The target was a DUF1493 family protein from Yersinia, possibly a single domain of it.

Target sequence: MVTDSDIEQRVIELFKKELPLVTTITFKKIPIKVDSVLQENFDFEDISDAADSYFKVFEVNYDNFDWRNYFPWKGKGFFSSKDPIQDKKPLTIRMFVESAKAGRWLYD

Starting antibody Fv, numbered sequentially along each chain: VH: EVQLVESGGGLVQPGGSLRLSCATSGYTDGFYYIHWMRQAPGKGLEWVAGINVEFGTASHNQRFMDRFTISVDKSTSTAYMQMNSLRAEDTAVYYCARRPILIFSSPPDDFGVWGQGTLVTVSS VL: DIQMTQSPSSLSASVGDRVTITCRASQDISKRLNWYQQKPGKAPKLLIYYADSLQSGVPSRFSGSGSGTDYTLTISSLQPEDFATYYCQQYRGGPWTFGQGTKVEIK

In silico complex, binder last:
């Protein structure tokens, strides 16, 4: 029998395994946090590959999922110190966790 | 059914240029990549470049980055590879292939479709 | 670059035989592995993606397995149309790389 706590842990473990390691300019590892905005540290290819594995493993209904809600994500300009204003929804591991508990994508 | 057709191959002298096209037909509404592979006569397969059709973001094999540039026209579902400064070792059949984002591409069951290939011969 | 090593380079088999081809990656590729079939003069055909998922329209006698660095393609009962060259390919990291190929010949 799989509990909600077990689902949460399994989803977190999947994303930790599937996403590439992220380091700072000083080569310190950045841990993957459940509520962190994935687009800030990972590109579309990394996130979509991890999500493909997620949807297969947890058999989550993805009829409402649309990548256009989350990408393209705006990066900082090369000579700008200001964070860009995003017009796309943030995507977090918690969103995948809650959707796995529900059996369907919850965030259209 | 999704079909891919390469074109633009031919005979070119060293230092020359060619532009390859990969035209996609059939239903393609969804998220997928177009990738270019090549195969020299009697040799194995080598990845050259890929591009996300929806967002236009490309990745290139570093061996070719300064000479080959991939692009896509989303409105015509056509990917292009501009090949410059061609060398004899670039002689190969060039294939394009569609790689779906496994769960979200439409049609979802049509993974890994390849074109028939186009021959590029670089010879003096 | 992630190197892919296939084994064996060639094999001879009879119709009905069980055929096993292995592919080893130089580092963990987390099941980002495809298997292709290629016949002379033809484009490669995708058989298996994500290490163990069967492509639509591919006969169920083809199966894939493995994780980490070690992966296997199995043909449970070889048919006449299965004589071809087989390639593995990783897509974990750029550049994508292919194994050198395994030629399956009729005995």
């Amino acid at each position: 029998m799989v509990t909600d706590s077990d689902i949460e842990q399994r989803v977190i473990e999947l994303f930790k395994k599937e996403l590439p390691l992220v380091t700072t300019i000083t080569f310190k590892k950045i841990p993957i946090k459940v509520d962190s905005v994935l687009q800030e540290n990972f590109d579309f290819e990394d996130i979509s590959d991890a999500a493909d594995s997620y949807f297969k493993v947890f058999e989550v209904n993805y009829d409402n999922f649309d990548w256009r809600n989350y990408f393209p994500w705006k990066g900082k300009g090369f000579f700008s110190s200001k964070d860009p204003i995003q017009d796309k929804k943030p995507l977090t591991i918690r969103m995948f966790v809650e959707s796995a508990k529900a059996g369907r994508w919850l965030y259209d | 059914e999704v079909q891919l057709v390469e074109s633009g191959g031919g005979l070119v002298q060293p230092g020359g240029s060619l532009r390859l096209s990969c035209a996609t037909s059939g239903y393609t509404d969804g998220f997928y990549y177009i990738h270019w592979m090549r195969q020299a006569p009697g040799k194995g397969l080598e990845w050259v470049a890929g591009i996300n059709v929806e967002f236009g973001t490309a990745s290139h094999n570093q061996r070719f980055m300064d000479r080959f540039t991939i692009s896509v026209d989303k409105s015509t579902s056509t990917a292009y590879m501009q090949m410059n400064s061609l060398r004899a070792e670039d002689t190969a059949v060039y294939y394009c292939a569609r790689r779906p984002i496994l769960i979200f591409s439409s049609p979802p069951d049509d993974f890994g479709v390849w074109g028939q290939g186009t021959l590029v011969t670089v010879s003096s | 670059d992630i190197q892919m090593t296939q084994s064996p380079s060639s094999l001879s088999a009879s119709v009905g035989d069980r055929v096993t081809i292995t592919c080893r990656a130089s580092q963990d590729i987390s099941k980002r592995l495809n298997w292709y079939q290629q016949k002379p003069g033809k484009a490669p055909k995708l058989l298996i993606y994500y290490a163990d998922s069967l492509q639509s329209g591919v006969p169920s006698r083809f199966s894939g397995s493995g994780s980490g660095t070690d992966y296997t393609l199995t043909i449970s009962s070889l048919q006449p149309e299965d004589f071809a060259t087989y390639y593995c390919q990783q897509y974990r990291g750029g550049p994508w790389t292919f194994g050198q190929g395994t030629k399956v010949e009729i005995k």

All structures and binding effects described here came from computation rather than experiment.

VH Phe55Gly + VH Ile103Leu + VL Arg32Glu was predicted to be very harmful, and no reliable complex emerged. VH Phe55 had rested against target Phe44, Phe71 and Pro72, and VH Ile103 against target Asp52, Phe55 and Tyr62. VL Arg32 had formed a salt bridge with target Glu18. Losing the ring or reversing that charge could each have been costly.

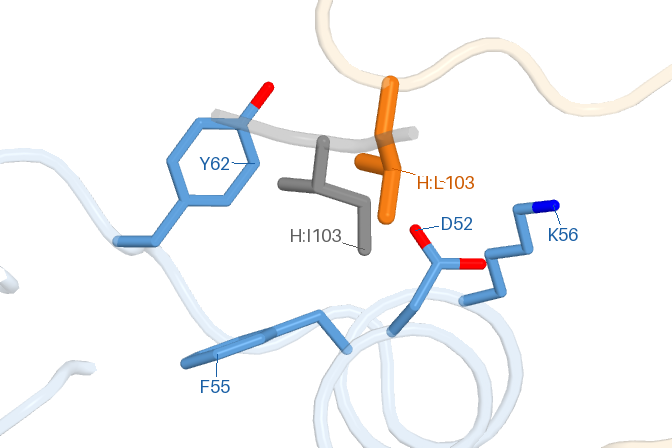
VH Ile103Leu near target Asp52, Phe55 and Tyr62, with the old side chain gray, the new one orange and target residues blue. Dashes in these pictures mark polar contacts in a single prediction; a bond that most other predictions lack is treated as absent in the text.

VH Thr57Leu was predicted to be harmless but no improvement. Leucine reached target Phe44 from this previously unengaged CDR-H2 position, and VH His35 gained a hydrogen bond to target Glu45. The starting design remained the current lead.

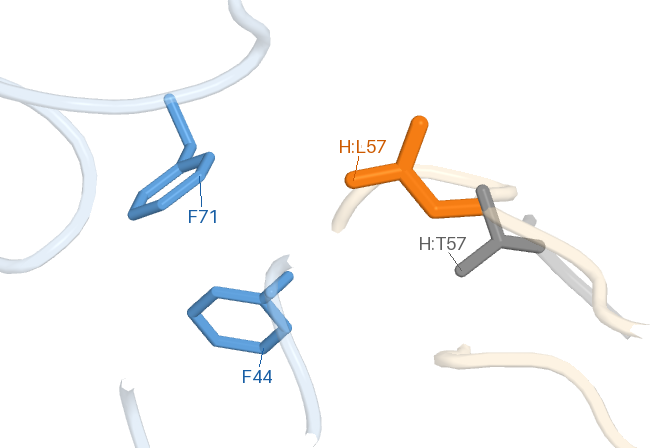
VH Thr57Leu beside target Phe44 and Phe71.

VH Asp29Leu + Tyr33Trp + Ile101Phe was expected to reduce affinity sharply, with no dependable binding mode. Asp29 had made no lasting contact, whereas Tyr33 and Ile101 both lay against target Phe44. Enlarging them together may have crowded that ring.

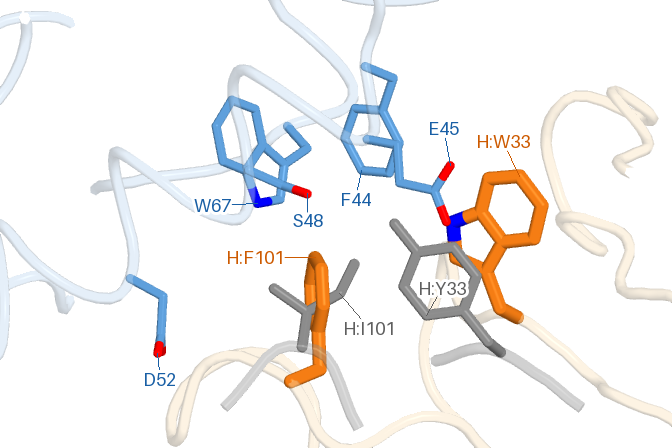
VH Tyr33Trp + Ile101Phe around target Phe44, Glu45 and Trp67.

VH Glu54Thr + Phe55Gly + Ile103Phe was also predicted to be very harmful, leaving the antibody's placement uncertain. It removed the charge that paired with target Arg68, again deleted the CDR-H2 ring, and put more bulk where isoleucine had met target Phe55 and Tyr62. These effects could not be separated.

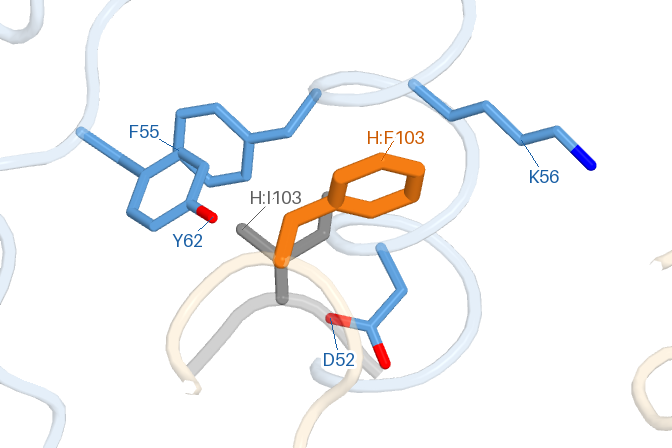
VH Ile103Phe near target Asp52, Phe55 and Tyr62.

VH Gly30Thr left predicted affinity about unchanged and was not kept. Neither residue engaged the target from this CDR-H1 position. The salt bridge from VH Glu54 to target Arg68 disappeared, along with some CDR-H3 packing, suggesting that these contacts were dispensable.

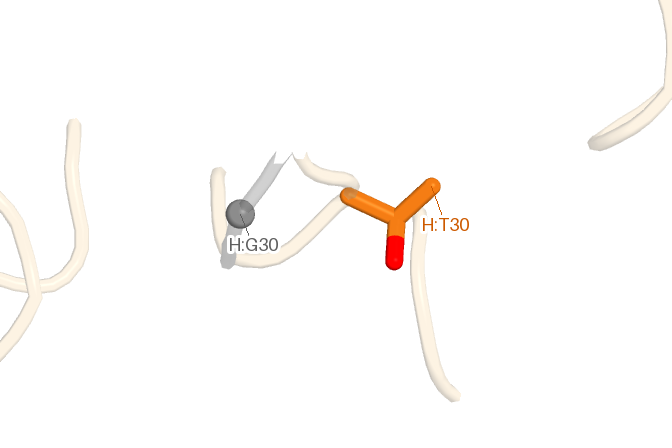
VH Gly30Thr, with the old binder laid onto the new pose and no target residue close enough to draw.

VH Arg99Lys was predicted to be neutral. In CDR-H3, arginine had paired with target Asp49, while lysine bridged both Glu45 and Asp49; VL Arg32 also picked up contacts with target Asp49. Either cation seemed to suit this acidic patch, and the current lead stood.

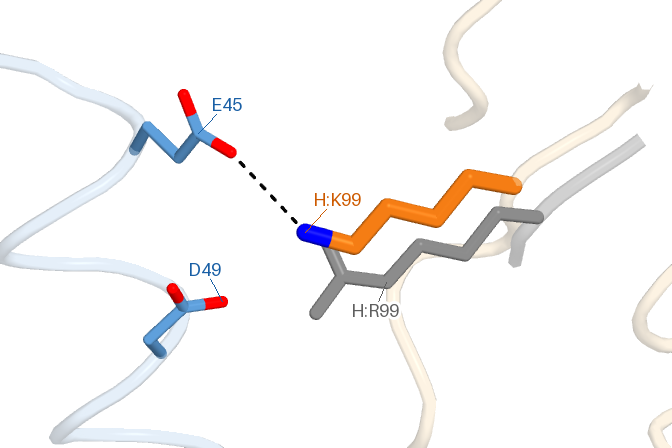
VH Arg99Lys facing target Glu45 and Asp49.

For VH Asn52Asp + VH Phe55His + VL Ser30Ala, the prediction was a large loss of affinity, without a trustworthy complex. VH Asn52 and Phe55 had both contacted target Phe44, while VL Ser30 only grazed target Lys17 and Glu18. A charge and a more polar ring may have suited the hydrophobic surface around Phe44 poorly.

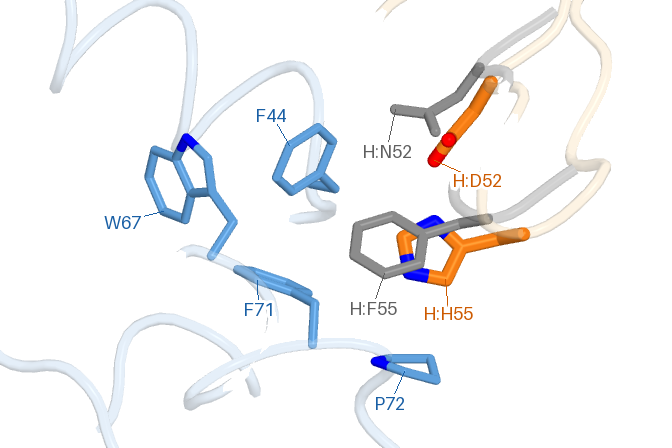
VH Phe55His + Asn52Asp near target Phe44, Trp67, Phe71 and Pro72, with the variant laid onto the earlier design's pose.

VH Gly56Leu + Arg99Lys + Ile101Phe was expected to reduce affinity. Position 56 stayed out of contact, and Lys99 again bridged target Glu45 and Asp49. Phe101 met target Ser48 and Trp67, abandoning the isoleucine's contact with Phe44. Since lysine alone had been tolerated, that shift or the loss of glycine's flexibility was the likelier cause.

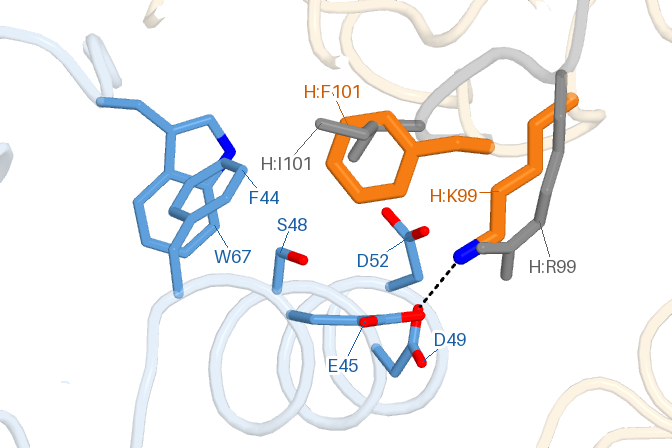
VH Ile101Phe + Arg99Lys among target Phe44, Ser48, Trp67, Glu45 and Asp49.

VH Tyr33Phe + Asn52Ser + Leu102Phe was predicted to be helpful and became the current lead. Without the hydroxyl, Phe33 kept target Phe44 and added Glu45, while the smaller Ser52 only brushed Phe44. Phe102 lay against target Asp52, where leucine had made a backbone hydrogen bond. VH His35 and Arg99 gained contacts with target Glu45, and VL Ser30 hydrogen-bonded to the backbone of target Lys17. A closer fit around Glu45 may have helped, but no substitution could be credited individually.

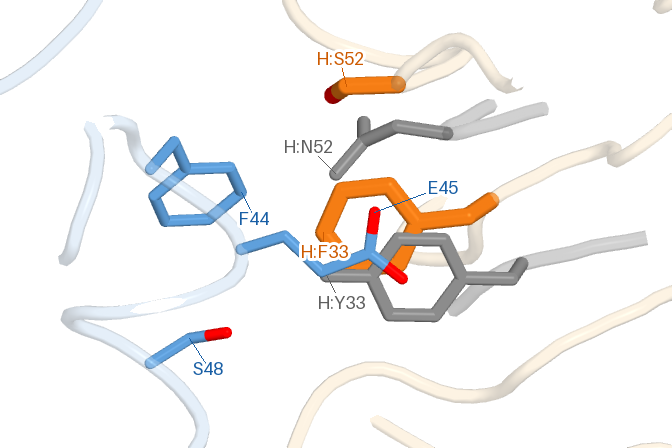
VH Tyr33Phe + Asn52Ser beside target Phe44, Glu45 and Ser48.

VH Phe55Trp alone was expected to reduce affinity greatly. Tryptophan touched the same target residues as phenylalanine did in the current lead: Phe44, Trp67, Arg68, Phe71 and Pro72. The contacts therefore did not explain the loss, though the larger ring may have fitted awkwardly.

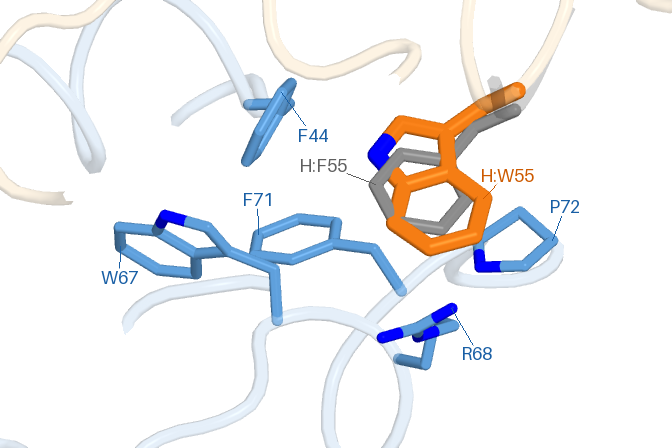
VH Phe55Trp among target Phe44, Trp67, Arg68, Phe71 and Pro72.

VH Thr57Leu, now made on the current lead, was expected to enhance affinity and was carried forward. Threonine had only skimmed target Phe44 and Pro72, whereas leucine settled against both, although VL Ser30 lost its hydrogen bond to target Lys17. The earlier neutral result, where leucine reached only Phe44, suggested that the benefit depended on the surrounding residues.

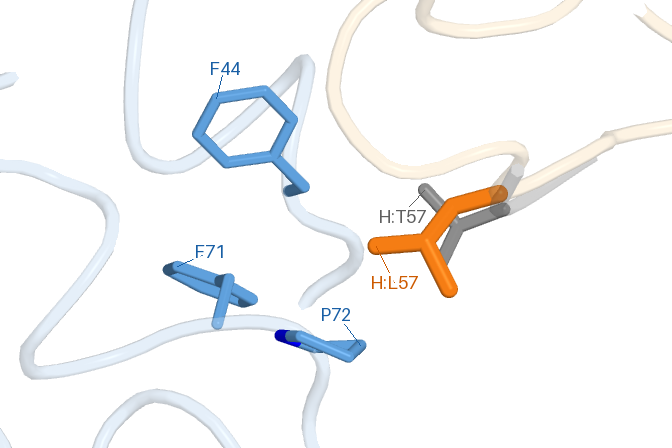
VH Thr57Leu beside target Phe44, Phe71 and Pro72.

VH Gly56Glu was predicted to be harmless, with no gain to justify keeping it. Like glycine, glutamate formed no persistent target contact. VL Ser30 regained target Lys17, and VL Arg32 reached target Asp49. Glycine thus appeared unnecessary here, pointing more toward Ile101Phe in the earlier design containing Gly56Leu.

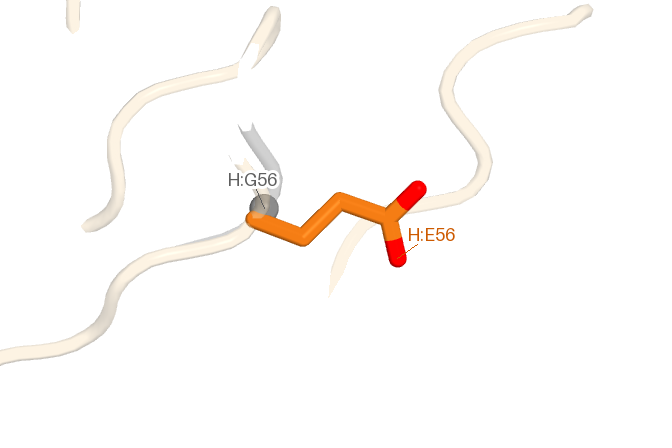
VH Gly56Glu, with no target residue near enough to be drawn.

VH Phe33Leu was predicted to be harmful. Leucine kept target Glu45 but lost Phe44, and VH Leu57 lost Phe44 as well. An aromatic ring at this CDR-H1 position probably helped hold the packing around that target residue together.

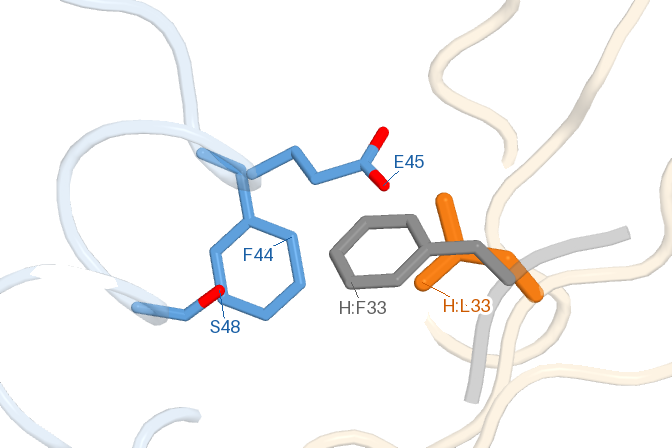
VH Phe33Leu near target Phe44, Glu45 and Ser48.

With VH His35Tyr + Arg99His + Ile101Tyr, predicted affinity fell steeply. Tyr35 lost the hydrogen bond to target Glu45, His99 lost the salt bridges to Glu45 and Asp49, and VL Trp96 also left Glu45. Tyr101 kept target Phe44 and added Trp67. New contacts, including a hydrogen bond from VH Ser59 to target Glu45, apparently could not make up for leaving the acidic patch without a cation.

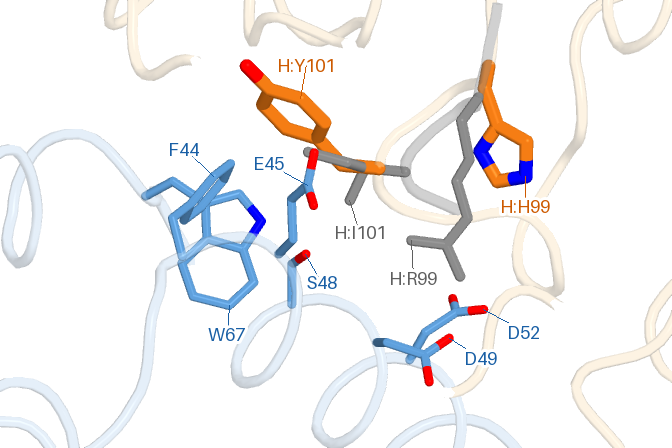
VH Ile101Tyr + Arg99His near target Phe44, Trp67, Glu45 and Asp49.

VH Phe33Ile + Phe55Arg + Phe102Trp was predicted to be severely harmful and yielded no credible complex. It removed the rings that flanked target Phe44, put a cation near target Arg68, and enlarged the side chain that had rested on target Asp52. The losses at VH 33 and 55 were plausible causes, given the single substitutions tested there.

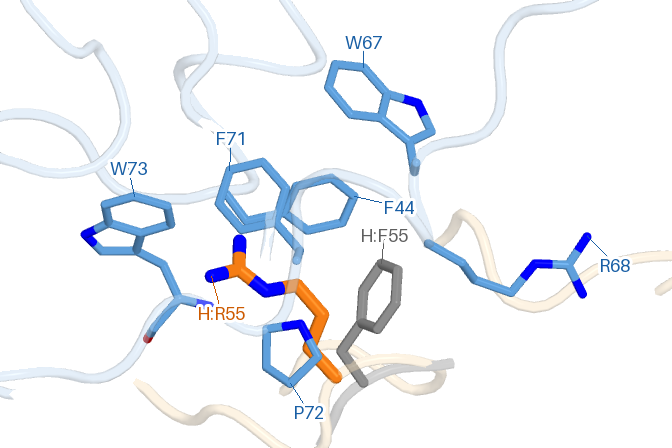
VH Phe55Arg near target Phe44, Trp67, Arg68 and Phe71, with the variant laid onto the earlier design's pose.

VH Ser52Asp + Leu57Thr + Ile101Val was expected to leave affinity much the same and was not adopted. Asp52 still touched target Phe44, Thr57 withdrew from Phe44 and Pro72, and Val101 kept Phe44 while adding Trp67. VH His35 lost target Glu45, but VH Ile103 and Phe104 gained backbone hydrogen bonds to target Asp52, so gains may have offset losses. The tolerance of aspartate cast more suspicion on Phe55His in the earlier design containing Asn52Asp.

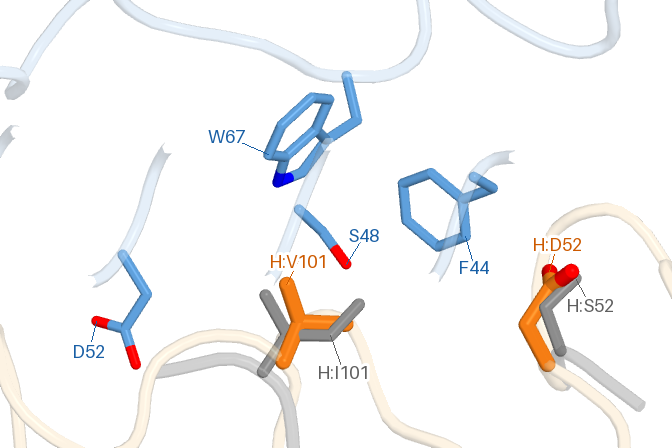
VH Ile101Val + Ser52Asp near target Phe44, Ser48 and Trp67.

VH Arg99Lys + VL Asp28Leu + VL Arg32Lys was predicted to be helpful and became the current lead. VH Lys99 preserved the salt bridges to target Glu45 and Asp49. In CDR-L1, Lys32 kept arginine's salt bridge, packing and backbone hydrogen bond with target Glu18, while position 28 stayed out of contact. VH Phe102 gained target Lys56, and VL Ser30 recovered its hydrogen bond to the backbone of target Lys17. With the substituted residues' own contacts unchanged, the source of the gain was unclear.

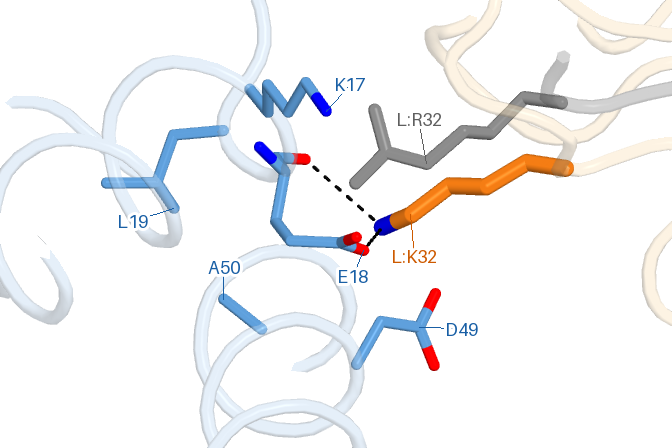
VL Arg32Lys near target Lys17, Glu18, Leu19 and Asp49.

That design was the best overall, with a confidently modelled interface and much stronger predicted binding than the start. It carried VH Tyr33Phe + Asn52Ser + Thr57Leu + Arg99Lys + Leu102Phe and VL Asp28Leu + Arg32Lys.

Final sequence: VH: EVQLVESGGGLVQPGGSLRLSCATSGYTDGFYFIHWMRQAPGKGLEWVAGISVEFGLASHNQRFMDRFTISVDKSTSTAYMQMNSLRAEDTAVYYCARKPIFIFSSPPDDFGVWGQGTLVTVSS VL: DIQMTQSPSSLSASVGDRVTITCRASQLISKKLNWYQQKPGKAPKLLIYYADSLQSGVPSRFSGSGSGTDYTLTISSLQPEDFATYYCQQYRGGPWTFGQGTKVEIK

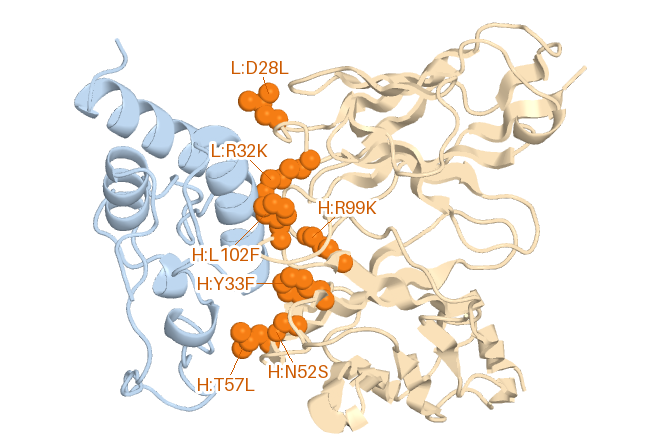
The whole final complex, with the target pale blue, the binder pale orange and side chains that differ from the start as orange spheres.

Overall, the predictions favored a closely fitted hydrophobic cluster around target Phe44: phenylalanine at VH 33 and 55, leucine at VH 57, a small residue at VH 52, and isoleucine or possibly valine at VH 101. VH Phe55 also reached target Trp67, Arg68, Phe71 and Pro72. In the best design, hydrophobic VH 102–104 covered target Asp52, Phe55, Lys56, Tyr62 and Phe65.

The target's acidic residues were best met by lysine or arginine, at VH 99 for Glu45 and Asp49 and at VL 32 for Glu18. VH His35 and VL Trp96 supported the Glu45 contact, while VL Ser30 and Arg92 hydrogen-bonded to the target backbone around Lys17.

The predictions argued most directly against tryptophan at VH 55 and leucine at VH 33. Other replacements of VH Phe55, aromatic residues at VH 101 and loss of either cation were also disfavored, though these were tested only in combination.